Engineer: The target is an RHS repeat-associated core domain-containing protein from an unclassified Pseudomonas.

Target sequence: HRYYDPETAQYLSPDPIGLAGGVRPQGYVDNPLSWVDPLGLASYDGLGPEPGYERGKVHGIKWQESDAIKRAQETGNPQGKWGNKDDLNYAGQRAAELPTGPNGKKGPFFDIPINPDHKSVVYNPDGSKSIPDMIRIRNNGNGTFHGFPIDSKTAGPIF

Starting minibinder: GYSFRDMGQKLEFESREEEIDYLIYRLRVTANQIIRYGKYMTPGALEEKIRLYERYLRRLKELLQ

In silico complex, binder last:
């Protein structure tokens, strides 16, 4: 995805006022996650995933293959599925580095290289699978991230 | 500046050349999706993909003038 750099110019317009450490101080949610997880069940190092990603919701770890293929056919866009909790943790760490919108609102999407050791998959409309090379993620501004794996050779437009 | 609203997110580019490179990339990907996957898409999804291709092409023509 060499024609599109999510970090330098396309989404992060130079703004001397808006970029100065915006949500970072108030995004200190990493410590609260350790407080509310007495059994260690939801320990993420960065932003946590949206609630459905650890289960079978769209893009989630347990999302059924047939549902992903059907969604790919209905949208015309291949559909990424998170592979495991480690993949979610990596995405959340990367998303924590991304800007939010004003007043803690969700930020824009960025395409970031996926963890080389990932287990994620992209389902195509013809039923085939691709190995993702990027993740498309955003900082939701509330301690969570939204996103999914993508294959840059077939990725749909950014919404 | 140089900018383009892909679908719902406005993309900004540092230069005309960066926007052209992006559009060429998007045209290539979108054409490949239509060729490889068009017959598996719903008719509505395919139609929207074709309109997207036309939007990228129109913008590229504007920048090349």

Analyst: Every structure and every effect on binding here is a computed prediction, not a measurement.

Engineer: Are the binder replacements Thr42 to Ser and Ala45 to Ser likely to make it stickier?

Analyst: No, likely far less sticky. The binder's loop residue Thr42 shares a backbone hydrogen bond with target Gln73 and rests against Glu74, while Ala45, in its second helix, touches target Thr75. The variant has no reliable pose. Losing a methyl at 42 or adding polarity at 45 could be responsible.

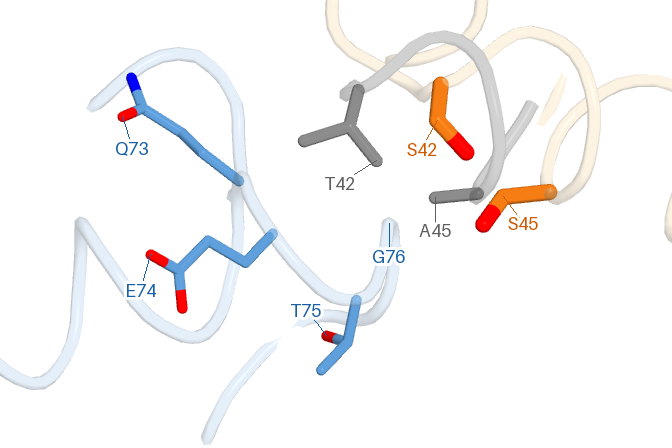
Thr42 to Ser and Ala45 to Ser near target Glu74 and Thr75, with old side chains gray, new ones orange and target residues blue. Dashes in these pictures mark polar contacts in a single prediction; the discussion ignores those that don't recur across predictions.

Engineer: Would you expect Val29 to Pro with Ala45 to Lys to destabilise the complex?

Analyst: Yes, likely severely. Val29, in the first helix, lies against target Lys153 and Thr154. Proline may distort that helix, and lysine may crowd target Thr75, but no trustworthy pose emerges to show either.

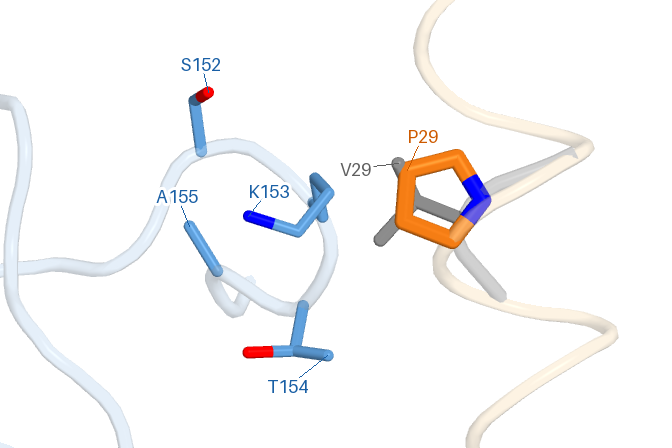
Val29 to Pro, overlaid on the earlier pose, near target Lys153 and Thr154.

Engineer: Verdict on Ser15 to Thr with Glu48 to Arg?

Analyst: Predicted beneficial, so this becomes the working design. Neither old residue holds a steady target contact, nor does the new Thr15 in its loop. Arg48 reaches from the second helix to hydrogen-bond with target Glu74's backbone. A long, positive donor plausibly suits that acidic spot, though the pair isn't separated.

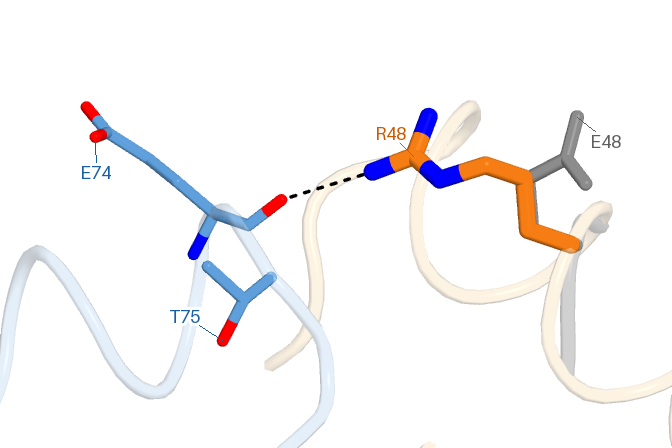
Glu48 to Arg beside target Glu74 and Thr75.

Engineer: Classify Met41 to Ala with Ala45 to Glu: affinity-enhancing, affinity-reducing or neutral?

Analyst: Strongly affinity-reducing in the prediction, with no dependable pose. The loop's Met41 covers target Gly76, which alanine may be too short to reach. Glutamate at 45 would also bring negative charge near target Glu74.

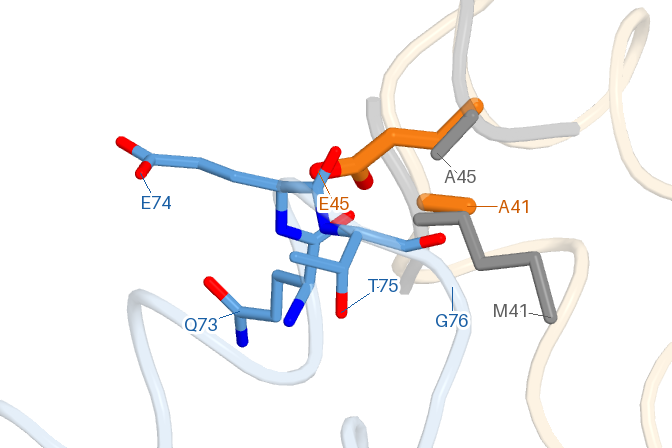
Met41 to Ala and Ala45 to Glu, overlaid on the earlier pose, near target Glu74 through Gly76.

Engineer: In the model, do Gln33 to Lys and Arg48 to Gln tighten or loosen the complex?

Analyst: They loosen the modelled complex greatly, leaving the binder's placement uncertain. Gln33, in the first helix, hydrogen-bonds to target Thr154's backbone, as Arg48 does to target Glu74's. This step puts both anchors at risk.

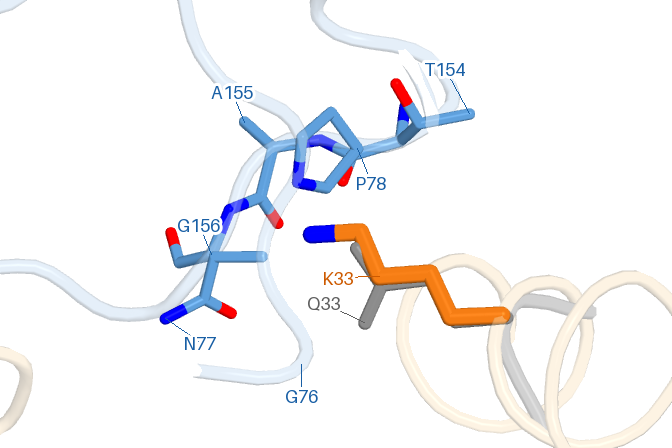
Gln33 to Lys, overlaid on the earlier pose, near target Pro78 and Thr154.

Engineer: Is Val29 to Leu with Leu52 to Ile likely to make the binder stickier?

Analyst: No, likely much less sticky, without a credible pose. Leucine adds bulk against target Lys153 and Thr154, while isoleucine shifts the branch point where the second helix meets target Pro157. Shape may matter as much as hydrophobicity here.

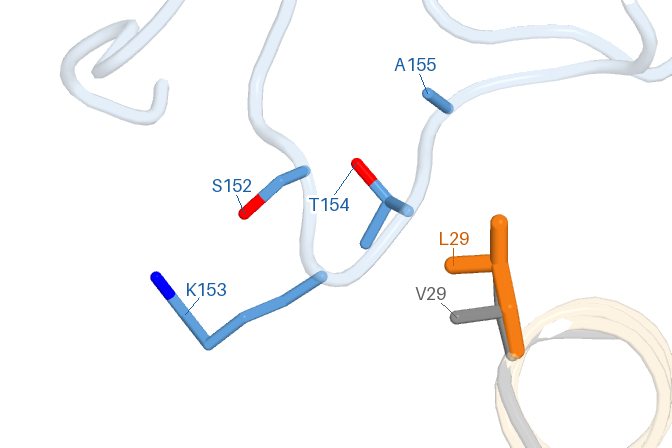
Val29 to Leu, overlaid on the earlier pose, near target Lys153 and Thr154.

Engineer: Would you expect Gln9 to Asn with Thr42 to Ile to destabilise the complex?

Analyst: Yes, likely by a lot. Gln9, in the second strand, touches target Pro108, Phe109 and Ile158 and hydrogen-bonds to Phe109's backbone. The shorter asparagine bonds to the backbone of target Ile158 and Phe159 instead. Binder Asp6 also loses its contacts, while Ile42 keeps threonine's. Despite small gains elsewhere, lost reach at 9 seems a plausible cause.

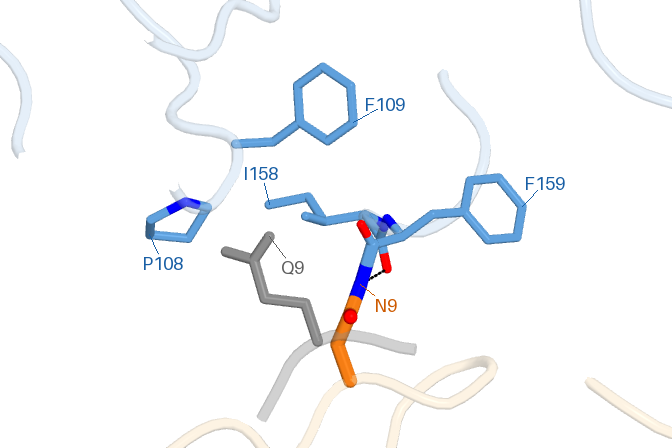
Gln9 to Asn among target Pro108, Phe109, Ile158 and Phe159.

Engineer: Verdict on Asp6 to Phe with Met7 to Tyr?

Analyst: Predicted detrimental. In the first strand, Phe6 still touches target Pro157 but cannot make aspartate's hydrogen bond to Ile158's backbone. In the adjoining loop, Tyr7 keeps methionine's contact with target Phe159 but leaves Pro157. The rings apparently fail to repay those losses.

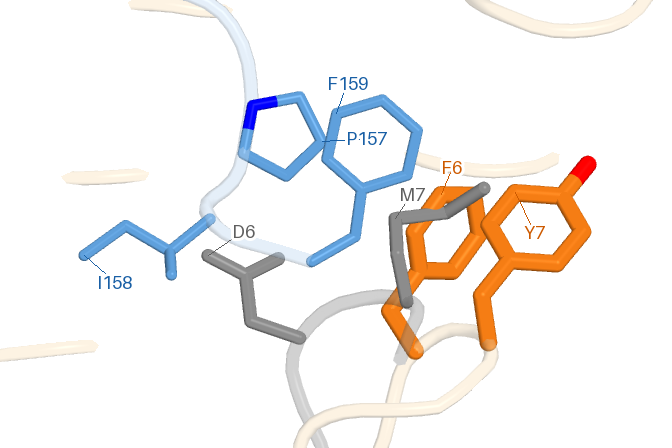
Asp6 to Phe and Met7 to Tyr beside target Pro157 through Phe159.

Engineer: How would you classify Val29 to Leu with Tyr40 to Trp?

Analyst: As sharply affinity-reducing, by prediction. Leu29 keeps target Thr154 but loses Lys153. Trp40, in the first helix, covers target Pro125 and Asp126 just as tyrosine does. Binder Asp6 and Tyr37 lose their hydrogen bonds to target Ile158 and Asn124, so the added bulk may disturb the wider fit.

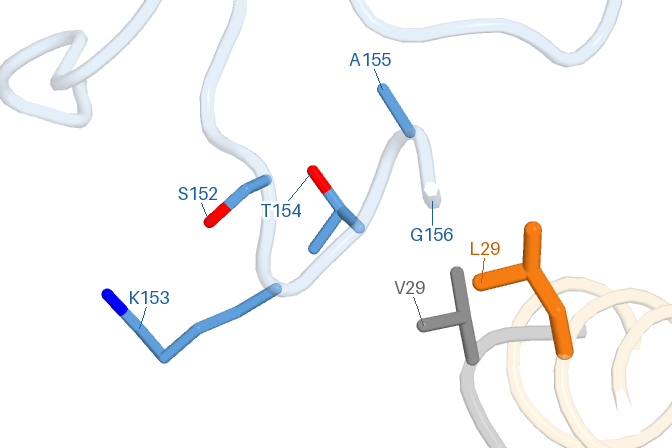
Val29 to Leu near target Lys153 and Thr154.

Engineer: Do Tyr40 to Thr and Met41 to Gln tighten or loosen the modelled complex?

Analyst: They loosen it greatly in the model, which finds no convincing pose. Threonine lacks the broad ring lying over target Pro125 and Asp126, and glutamine puts a polar group by target Gly76. Either could weaken this packing.

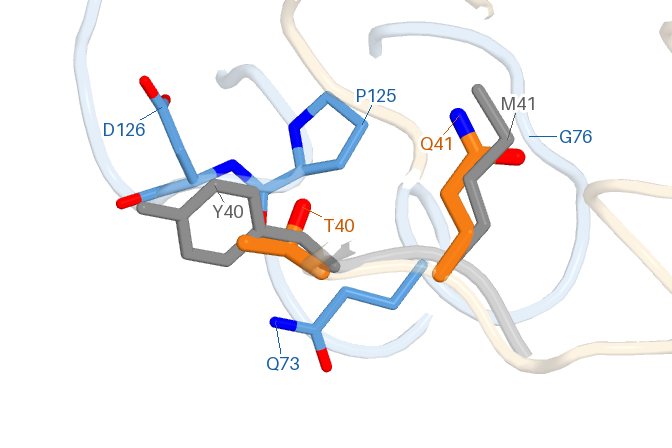
Tyr40 to Thr and Met41 to Gln, overlaid on the earlier pose, near target Gly76, Pro125 and Asp126.

Engineer: Are Tyr25 to Ala and Tyr37 to Trp likely to make the binder stickier?

Analyst: Yes, likely stickier, and both join the working design. Both sit in the first helix. Trp37 keeps tyrosine's packing on target Asn124, Pro125 and Asp126, extends to Pro78 and Thr154, and hydrogen-bonds to Asp126 instead of Asn124. Position 25 trades a bond to target Ser152's backbone for contact with Pro157. Binder Tyr22 and Leu11 gain target Pro157 and Phe159, respectively, while Asp6 lets go and Met7 moves from target Pro157 to Ile158. The larger ring and the freed space may both help.

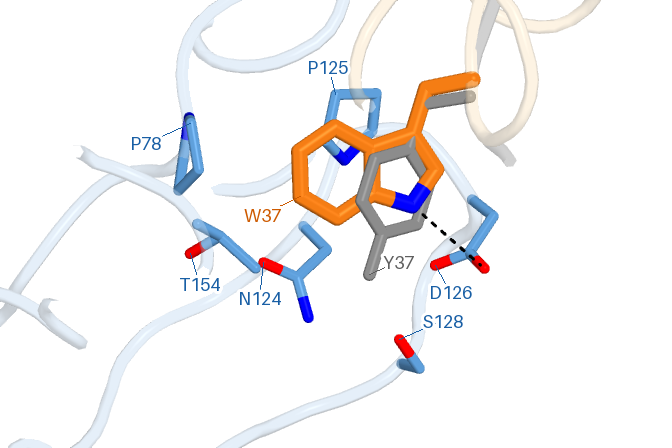
Tyr37 to Trp among target Pro78, Asn124, Pro125, Asp126 and Thr154.

Engineer: Would you expect Arg28 to Glu with Gln33 to His to destabilise the complex?

Analyst: No, it is likely stabilised, and the working design takes both. His33 preserves glutamine's hydrogen bond to target Thr154's backbone, and position 28, also in the first helix, has no steady target contact either way. The contacts don't explain the gain.

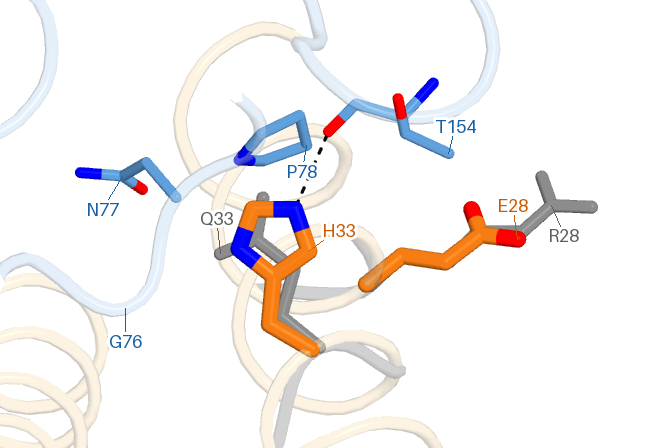
Arg28 to Glu and Gln33 to His, with the old binder overlaid on the new pose, showing target Pro78 and Thr154.

Engineer: Verdict on Thr42 to Asn with Ala45 to Arg?

Analyst: Predicted highly detrimental, with no reliable pose. Ala45 nestles against target Glu74 and Thr75, where arginine may not fit, and Asn42 may alter the loop bonded to target Gln73. Serine, lysine and glutamate at 45 also appear in poor variants, though always alongside another replacement.

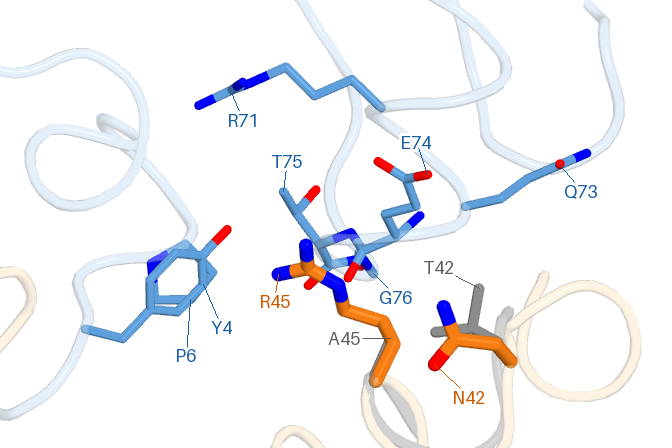
Thr42 to Asn and Ala45 to Arg, overlaid on the earlier pose, near target Gln73 through Thr75.

Engineer: How would you classify Arg5 to Lys with Val29 to Phe?

Analyst: As strongly affinity-reducing in the model. Lys5, in the first strand, loses arginine's contact with target His1. Val29 now touches target Gly156, and phenylalanine spreads onto Ala155 and Pro157 too. However, binder Tyr22 loses target Pro157, and Arg26 its bond to target Ala155's backbone. The ring may displace useful neighbours.

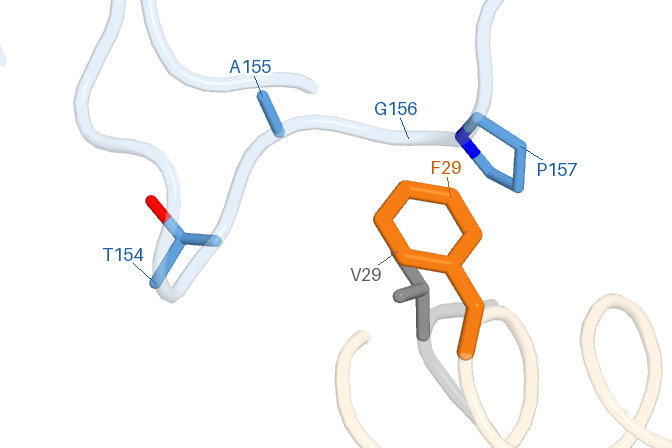
Val29 to Phe against target Ala155, Gly156 and Pro157.

Engineer: Do Met41 to Tyr and Arg55 to Gln tighten or loosen the modelled complex?

Analyst: They loosen the modelled complex. Tyr41 keeps methionine's contact with target Gly76, hydrogen-bonds to its backbone and reaches Pro125. Position 55, in the second helix, has no steady target contact before or after. Binder Met7 slips from target Ile158 to Phe159, but the contacts don't clearly account for the decline.

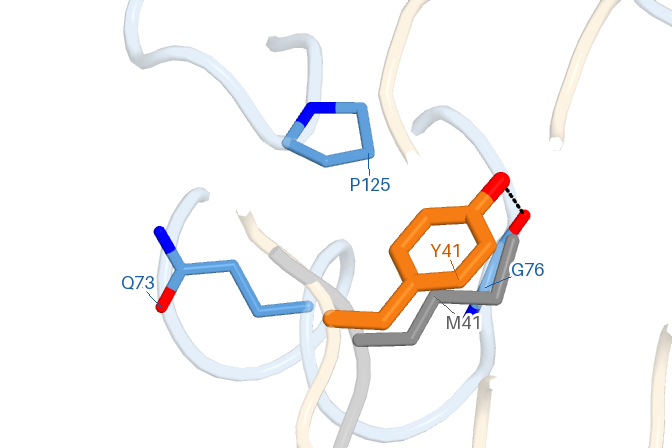
Met41 to Tyr near target Gly76 and Pro125.

Engineer: Are Met7 to Tyr and Met41 to His likely to make the binder stickier?

Analyst: No, likely far less sticky. Tyr7 leaves target Ile158 for Pro157 and Phe159, and His41 adds target Pro125 to Gly76. The binder shifts: His33 gains a bond to target Gly76's backbone, but Tyr22 and Ala25 lose target Pro157, and Tyr22 loses Phe159 too. Rigid rings may fit these spots less well than flexible methionines.

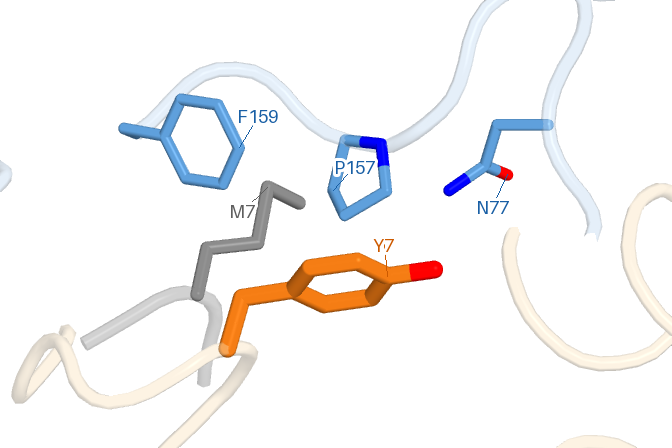
Met7 to Tyr, with the old binder overlaid on the new pose, near target Pro157 and Phe159.

Engineer: Which design comes out best?

Analyst: The one carrying Ser15 to Thr, Tyr25 to Ala, Arg28 to Glu, Gln33 to His, Tyr37 to Trp and Glu48 to Arg. It is predicted to bind far better than the start, with a confidently modelled interface.

Its sequence: GYSFRDMGQKLEFETREEEIDYLIARLEVTANHIIRWGKYMTPGALERKIRLYERYLRRLKELLQ

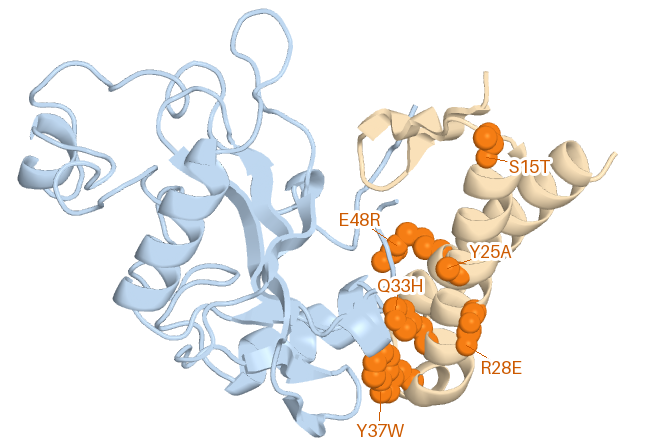
The whole final complex, with the target pale blue, the binder pale orange and side chains differing from the start as orange spheres.

Engineer: What does this target want from a binder?

Analyst: With the caveat that replacements come in pairs, the predictions favor aromatic cover over target Pro125 and Asp126, from Trp37 and Tyr40. Along the target's tail, Gly156 to Phe159, they favor packing from Met7, Leu11 and Tyr22, with compact Ala25 and Val29. They also favor donors that reach the target's backbone: Gln9 to Phe109, Arg26 to Ala155 and Pro157, His33 to Thr154, Arg48 to Glu74 and Lys49 to Gly76. Against target Gln73 to Gly76, they favor keeping Met41, Thr42 and a small Ala45. They argue against proline or extra bulk at 29, polar or charged side chains at 45, shortening 9 or 40, and rings in place of the methionines at 7 and 41.